# A nanobody against a STAS/SEC14 domain-containing protein

Target, a STAS/SEC14 domain-containing protein from Alphaproteobacteria: MSGTIRATVVDRLDLSVFEVSGRAPVDEYVRVIETHFPIHKSKNALWDLTQADLSDLDKSGISRIVDSANVVARYRDAGGRTAIVATRDVERVLLKIYSSLNELQGSTITYRVYDDLDDALAWFEPDYRPMNRMP

Starting binder, a 119-residue nanobody (VHH): EVQLVESGGGLVQPGGSLRLSCAASGRLPSDDHVGWFRQAPGQEREFVALIAISKDYIDYSDSAKGRFTISRDNAKNTVYLQMNSLKPEDTGVYFCAAFSVELFRIIYWGQGTQVTVSS

Predicted starting complex, target first:
Amino acid sequence: MSGTIRATVVDRLDLSVFEVSGRAPVDEYVRVIETHFPIHKSKNALWDLTQADLSDLDKSGISRIVDSANVVARYRDAGGRTAIVATRDVERVLLKIYSSLNELQGSTITYRVYDDLDDALAWFEPDYRPMNRMP
Amino acid sequence: EVQLVESGGGLVQPGGSLRLSCAASGRLPSDDHVGWFRQAPGQEREFVALIAISKDYIDYSDSAKGRFTISRDNAKNTVYLQMNSLKPEDTGVYFCAAFSVELFRIIYWGQGTQVTVSS
């Protein structure tokens, strides 16, 4: 059993979308981050965790993911935004804690955690409507 | 192992106030956080407020902002939730929870305390 991460680019929003399904290993998060951003260089990112199983993540794994994000941050424009979407309150609180810790480490990326994909997309485009969202 | 015990729930009229306490039976790791959740019948547990054990970090849900205040007394291993301007929608069982940064999960839940807001 394995989780997957699908990366797509929404050029008009300068946005990379990462859809996580199932229980993706930490190495997969790291691989996707480190291979995607040097090529696509999107200012903005959205992590759709609504179908993700985060039960195997811990501080060590999150730290490796955050370290990878910091390594590739030079490929993103200053003032970049990263939205994280998770539907379960417990997971959202945990993600908020880690986002706060990452910002305390001097990241120039602004992180926000949402409970709804449409609300997250609206952060990148105020006039966003659900029918314009990628399939 | 640490146990969390909530207290301070009860019946209150709309507009009233209650102060909930979450007492921990032992010291939590300094980078851990304590939060409050609530659950109405037939609903999922909903986040209310969060406070870091040793750092200046507090977060509130949209429904709690401006009405609820979370605070801590580390000498007593206790976290408080002051709830003002209570509404019938605030009715539910309030649980406190310990968030482990190390494990990326909630490691302890309290048993809950009932809050009822009605006439």

Residues are numbered sequentially along each chain, not by an antibody scheme. Every structure and binding outcome here comes from computation, and none is measured.

The target site joins a loop at Leu54 to Asp58, helical residues Lys59 and Ile62, and a largely hydrophobic helical stretch from Asp89 to Leu101. In the binder's CDR3, Phe104 packs among target Leu54, Leu57, Asp58, Ile62, Leu94, Leu95 and Tyr98, while Phe99 covers target Val93, Leu94 and Ile97. Binder Asp31 and Asp59 form salt bridges with target Lys59 and Lys96, respectively. This design is the first running best.

## Leu50 to Met, Tyr57 to His, Phe99 to Glu, Phe104 to Ile

In terms of binding, this mutant is predicted to be a large step backward from the running best. It has no reliable pose, so its new contacts are unknown. Glu99 puts a charge where a ring covered hydrophobic residues, and Ile104 shrinks a broadly packed side chain. Either could be costly, as could altering CDR2, where Leu50 meets target Val93 and Ile97 and Tyr57 meets target Ser100.

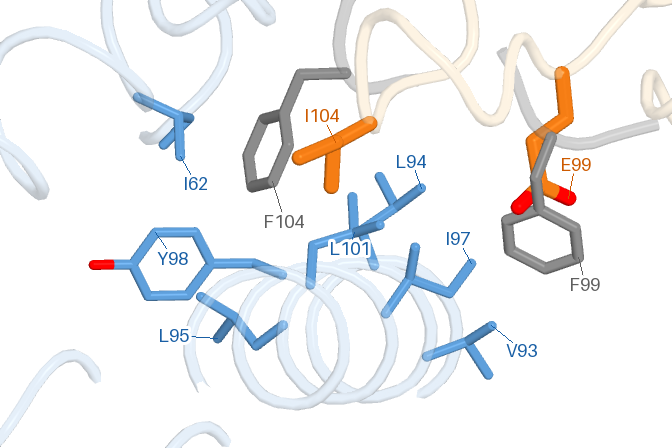
Phe104 to Ile and Phe99 to Glu near target Ile62, Val93, Leu94 and Ile97, with old side chains gray, new ones orange and target residues blue. Throughout, dashed lines are the polar contacts of just the one model drawn; the text goes by what most predictions agree on, which may be fewer bonds.

## Ile106 to Ala

With Ala106, predicted binding is on par with the running best. Ile106 in CDR3 packs against target Val90, which alanine only grazes. The extra bulk seems dispensable, but the substitution is not kept.

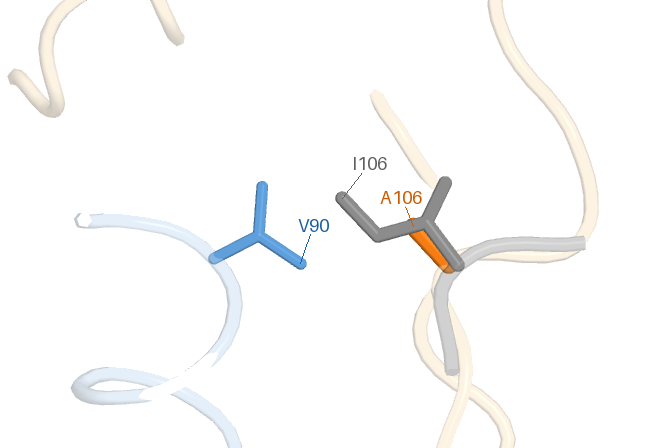
Ile106 to Ala beside target Val90.

## Ala52 to Gly

Incorporating Gly52 is expected to leave affinity about the same. Neither residue at this CDR2 position makes lasting contact with the target, so losing a methyl group plausibly matters little. Ala52 stays.

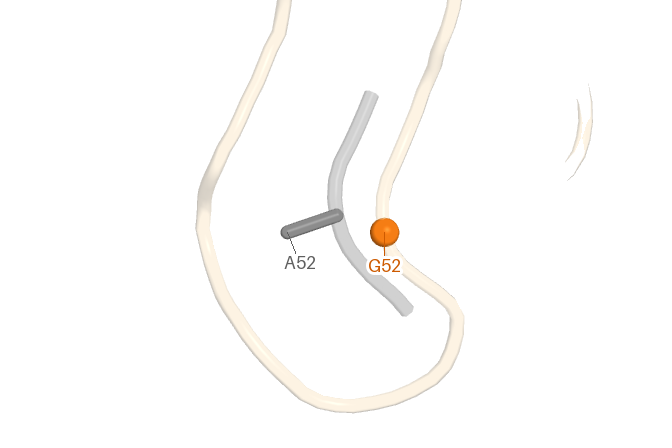
Ala52 to Gly, with no target residue close enough to draw.

## Tyr57 to Phe, Asp59 to Leu, Val101 to Ile, Leu103 to Asn

Modelled with these substitutions, the binder engages the target less readily, and its placement is uncertain. Leu59 cannot keep the salt bridge to target Lys96, and Phe57 drops a hydroxyl beside target Ser100. Ile101 enlarges a CDR3 residue fitted against target Lys59 and Tyr98, while Asn103 replaces a marginal contact. The lost charge pair is a plausible cause, though it is not isolated.

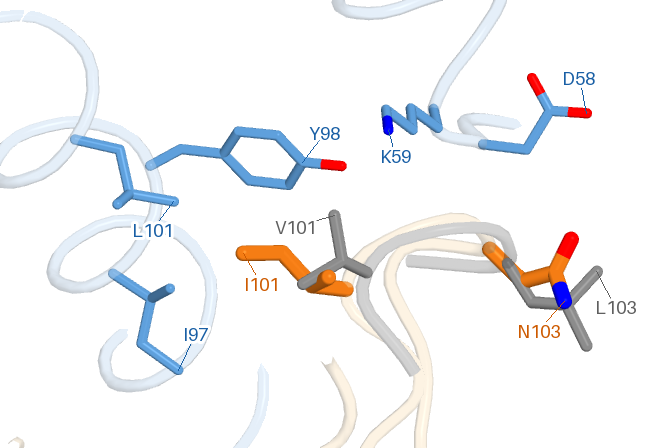
Val101 to Ile and Leu103 to Asn near target Asp58, Lys59 and Tyr98.

## Ser100 to Lys, Val101 to Leu, Leu103 to Gly, Phe104 to Trp

For predicted binding, this mutant falls far behind the running best, with no dependable pose. Trp104 and Leu101 need more room around target Tyr98. Lys100 brings a charge where serine skims target Leu94, and Gly103 may loosen the loop. Crowding and a changed CDR3 shape are both possible explanations.

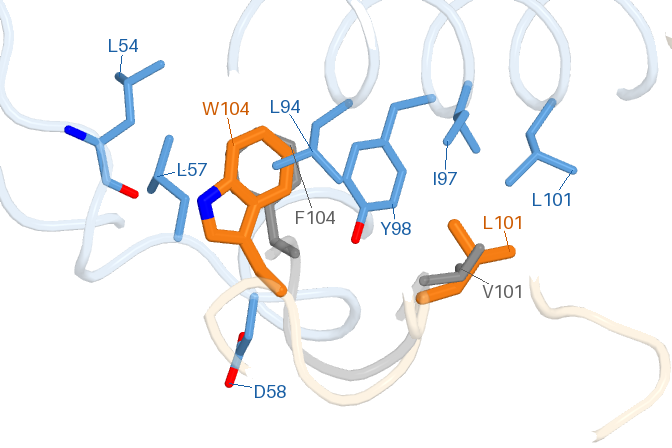
Phe104 to Trp and Val101 to Leu near target Leu54, Leu57, Leu94 and Tyr98.

## His33 to Phe, Asp59 to Gly, Leu103 to Ile, Phe104 to Tyr

This mutant is computed to bind far more loosely than the running best, and it cannot be placed with confidence. Gly59 removes the partner of target Lys96, and Tyr104 adds a hydroxyl in mostly nonpolar surroundings. Phe33, replacing a CDR1 contact with target Ile97, and Ile103 look milder, but their effects cannot be separated.

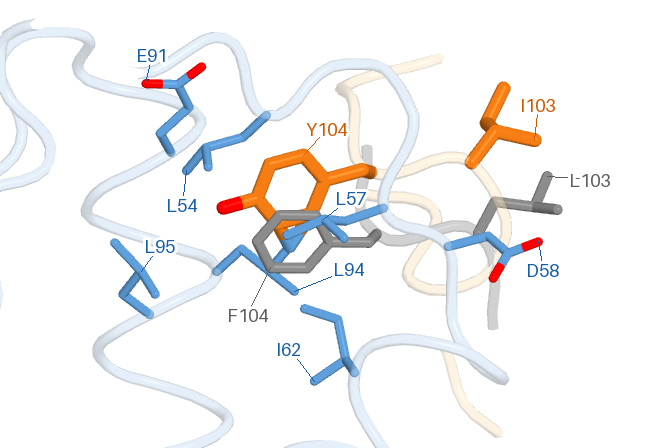
Phe104 to Tyr and Leu103 to Ile near target Leu57, Asp58, Ile62 and Leu95.

## Phe104 to Tyr

Incorporating Tyr104 alone is predicted to reduce affinity. The phenylalanine's packing gives way to an uncertain pose, although the only addition is a hydroxyl. The pocket lined by the target's leucines and Ile62 probably lacks either room or a hydrogen-bond partner for it.

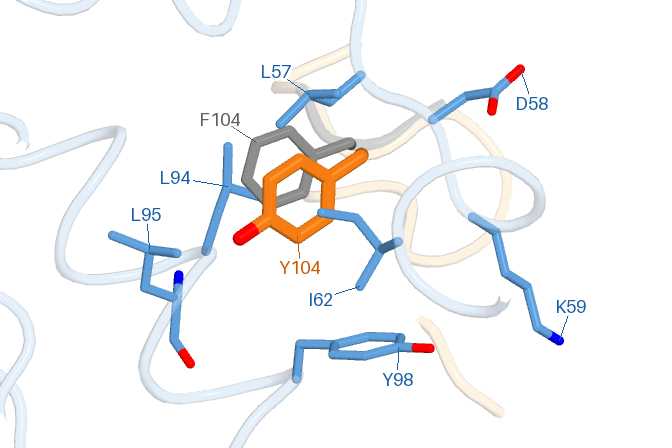
Phe104 to Tyr among target Leu57, Ile62, Leu94, Leu95 and Tyr98.

## Leu50 to Ala, Ser100 to Gly, Glu102 to Asn, Leu103 to Tyr

So changed, the binder is expected to bind much less readily, and no clear pose emerges. Ala50 probably leaves a gap over target Val93 and Ile97. Glu102 packs against target Lys59 and hydrogen-bonds to it backbone to backbone. Asparagine could keep that bond in principle, but Gly100 and the bulky Tyr103 may reshape the loop around it.

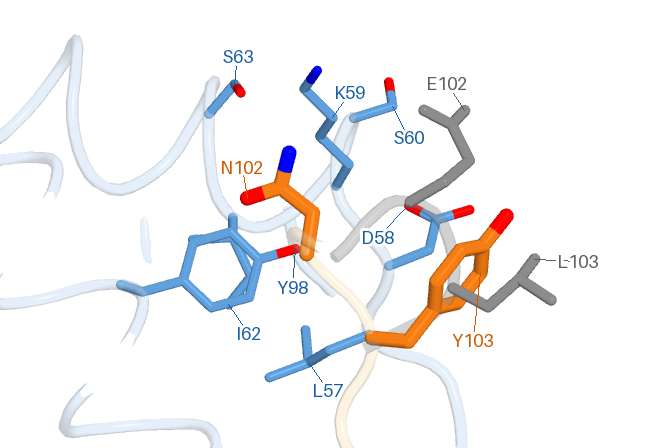
Glu102 to Asn and Leu103 to Tyr, overlaid on the earlier design's pose, near target Leu57, Asp58 and Lys59.

## Phe99 to Val, Leu103 to Trp, Arg105 to Ser, Ile106 to Met

In binding terms, the prediction is a large setback from the running best, without a trustworthy pose. Val99 offers less surface to the target helix, and Ser105 is probably too short to replace arginine's hydrogen bond to the backbone of target Ser55. Trp103 adds bulk at the rim, and Met106 changes the contact with target Val90. No single cause can be assigned.

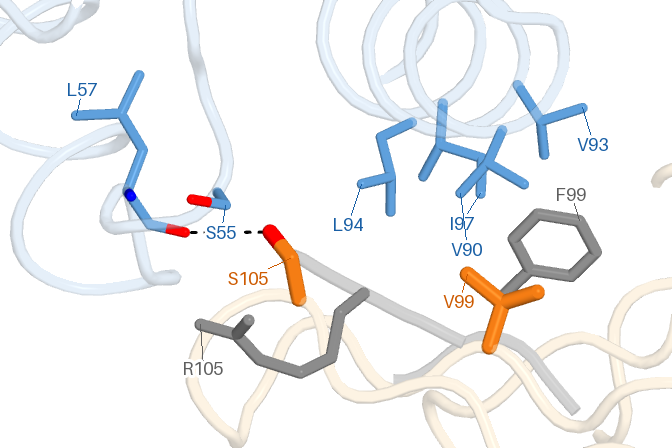
Phe99 to Val and Arg105 to Ser near target Ser55, Val93, Leu94 and Ile97.

## Phe104 to Met

With Met104, the binder is predicted to be looser than the running best, and its position on the target is unresolved. Methionine is hydrophobic but flexible and lacks a flat ring. Together with the tyrosine result, this suggests that the pocket selects for shape as well as nonpolar character.

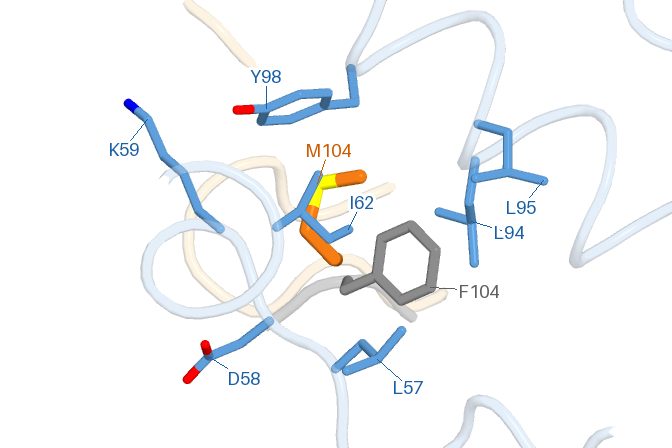
Phe104 to Met among target Leu57, Ile62, Leu94, Leu95 and Tyr98.

## Leu50 to Phe, Asp59 to Tyr, Ser100 to Ile, Glu102 to Gln

Incorporating this set is expected to reduce affinity sharply, and it yields no credible pose. Tyr59 and Gln102 remove negative charges beside target Lys96 and Lys59, respectively. Phe50 and Ile100 add bulk facing the target helix. Lost attraction and crowding may both contribute.

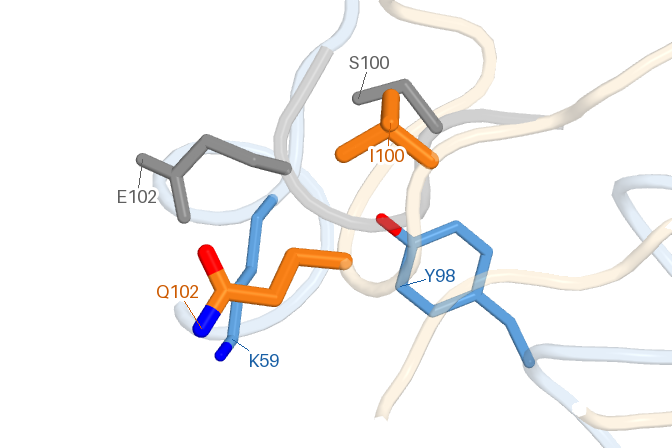
Glu102 to Gln and Ser100 to Ile, overlaid on the earlier design's pose, near target Lys59 and Tyr98.

## Leu103 to Arg

Carrying Arg103, the binder is predicted to bind the target more readily, and this mutant becomes the running best. Like leucine, the arginine only brushes target Leu57 and Asp58, and it forms no salt bridge. Binder Val101 and Phe104 both lose their packing against target Tyr98, and Val101 also loses its hydrogen bond there. The contacts do not explain the gain.

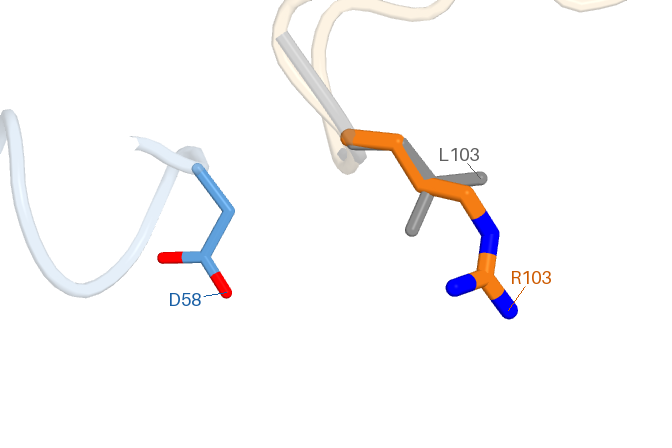
Leu103 to Arg beside target Asp58.

## Phe99 to Leu

In terms of predicted binding, Leu99 is neither a gain nor a loss relative to the running best. It keeps target Leu94 but gives up Val93 and Ile97, while binder Val101 regains its packing against target Tyr98. An aromatic ring appears unnecessary here. The substitution is not carried forward.

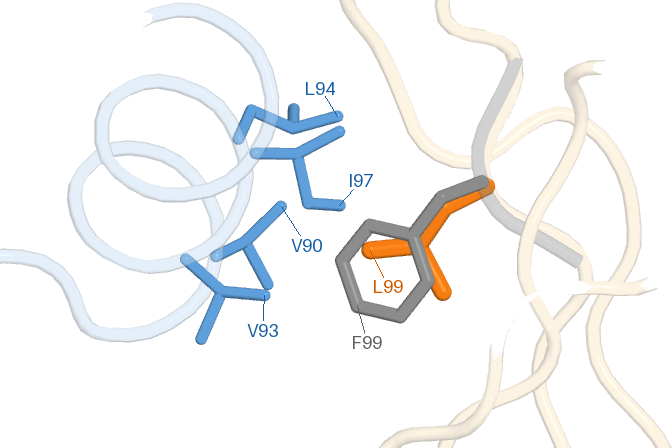
Phe99 to Leu near target Val90, Val93, Leu94 and Ile97.

## Phe99 to Leu, Ser100 to Phe, Val101 to Glu, Ile106 to Phe

This mutant is modelled as far looser than the running best and has no well-defined pose. Leu99 is tolerated alone, so suspicion falls on its companions or the combination. Glu101 places a charge where valine now packs against target Leu101. Phe100 and Phe106 introduce large rings near target Leu94 and Val90.

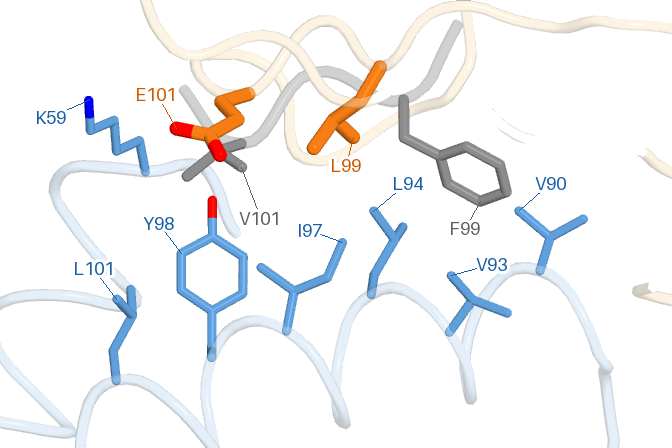
Phe99 to Leu and Val101 to Glu near target Val93, Leu94, Tyr98 and Leu101.

## Phe99 to Ile, Ser100 to Asn, Val101 to Leu, Phe104 to Arg

Incorporating these substitutions is predicted to cut affinity greatly, leaving the pose in doubt. Arg104 offers a charged group to a hydrophobic pocket, at a position where even mild changes fare poorly. It is a likely contributor, although Ile99, Asn100 and Leu101 also alter how CDR3 can meet the target helix.

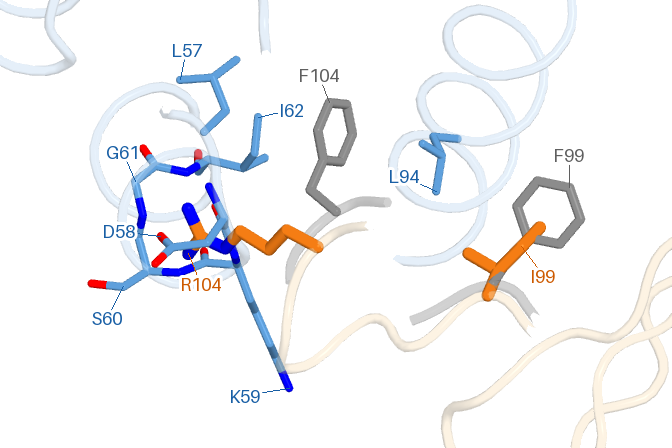
Phe104 to Arg and Phe99 to Ile, overlaid on the earlier design's pose, near target Leu57, Asp58, Ile62 and Leu94.

## Ile106 to Tyr

With Tyr106, the binder is expected to bind the target far less readily. Isoleucine rests against target Val90, whereas the mutant finds no convincing placement. Since alanine is tolerated, the space here probably accepts a smaller side chain but not a large ring with a polar tip.

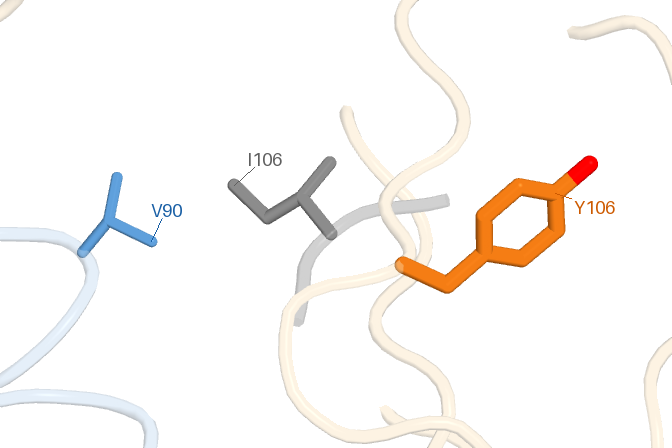
Ile106 to Tyr, overlaid on the earlier design's pose, beside target Val90.

## Phe104 to Tyr, alongside Arg103

For predicted binding, Tyr104 is a large step backward from the running best. Phe104 no longer packs against target Tyr98 in this background but keeps its other partners, and adding the hydroxyl again leaves no reliable pose. The pocket's apparent preference for phenylalanine holds in both backgrounds.

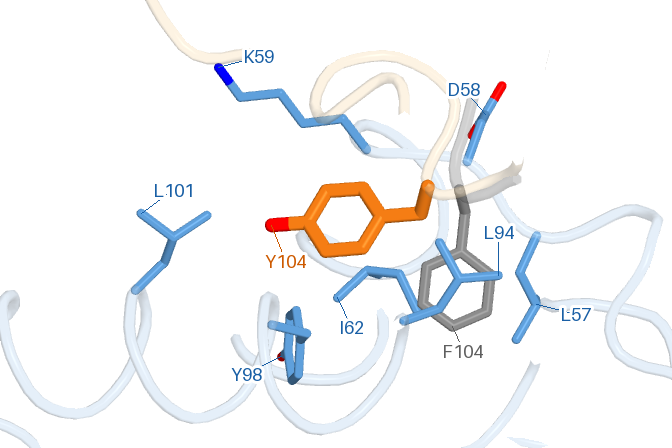
Phe104 to Tyr near target Leu57, Ile62, Leu94 and Tyr98.

## His33 to Tyr, Phe99 to Leu, Arg103 to Thr, Ile106 to Ala

This mutant is predicted to bind far more tightly than the running best and replaces it. Tyr33 packs against target Ile97 as histidine did, Leu99 retains only target Val93, and Ala106 packs against target Val90. Thr103 remains in light contact with target Leu57 and Asp58.

The binder's framework contacts shift too. Arg45 gains a salt bridge with target Asp89, and Phe37 adds packing against target Asp89 and Val93. Phe47 loses its packing and hydrogen bond with target Asp89, and Phe104 leaves target Asp58. Smaller CDR3 side chains may let the framework settle differently against the helix. However, Leu99 and Ala106 are each neutral alone, and Tyr33 and Thr103 are never isolated, so the gain belongs to the combination.

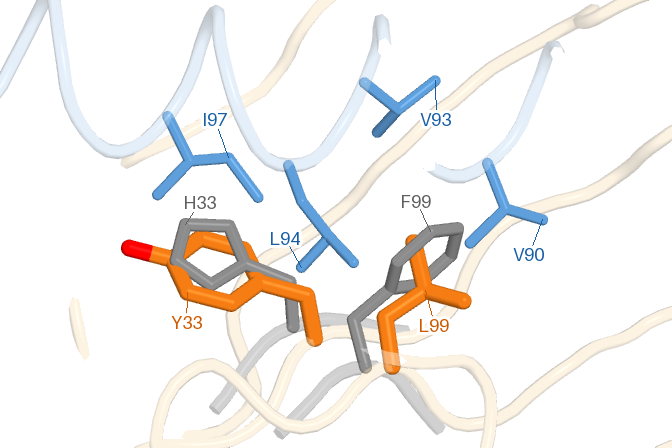
Phe99 to Leu and His33 to Tyr near target Val90, Val93, Leu94 and Ile97.

## The final design

The overall best differs from the start by His33 to Tyr, Phe99 to Leu, Leu103 to Thr and Ile106 to Ala. Its interface is modelled with confidence, and its predicted binding is far better than the start's.

Final sequence: EVQLVESGGGLVQPGGSLRLSCAASGRLPSDDYVGWFRQAPGQEREFVALIAISKDYIDYSDSAKGRFTISRDNAKNTVYLQMNSLKPEDTGVYFCAALSVETFRAIYWGQGTQVTVSS

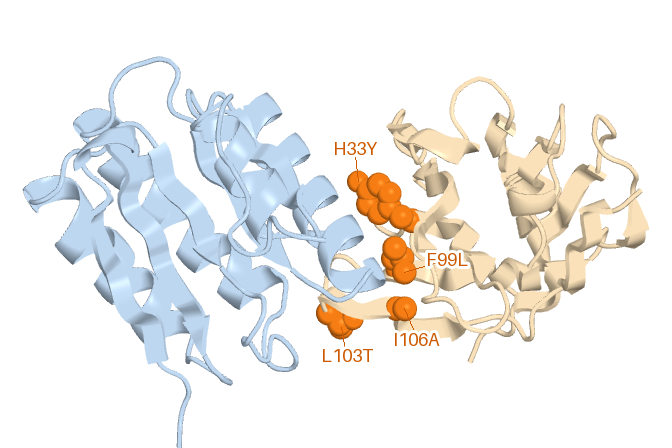
The whole final complex, with the target pale blue, the binder pale orange and side chains that differ from the start as orange spheres.

## What this target wants from a binder

The predictions favor phenylalanine at binder position 104, packed among target Leu54, Leu57, Ile62, Glu91, Leu94, Leu95 and Tyr98. Tyrosine and methionine each lose ground there on their own.

Along the target helix, they favor nonpolar packing of moderate size. Binder Phe37, Phe47, Leu50 and Leu99 cover target Val93, and binder Tyr33, Leu50 and Tyr57 cover target Ile97. Target Val90 takes binder Phe37 and Trp109, with alanine or isoleucine at position 106.

Polar contacts complete the favored design. Binder Arg45 and Asp59 pair with target Asp89 and Lys96, and binder Tyr57 hydrogen-bonds to target Ser100. Binder Val101, Glu102 and Arg105 make backbone-mediated hydrogen bonds with target Tyr98, Lys59 and Ser55, respectively. None of these positions is tested alone, so their individual worth is uncertain. Binder position 103 sits at the rim and accepts arginine or threonine.

The predictions argue against replacing Phe104 or putting tyrosine at position 106. On weaker evidence from combined substitutions, they also disfavor removing binder Asp59 and bringing charge or extra bulk to binder positions 99 to 101.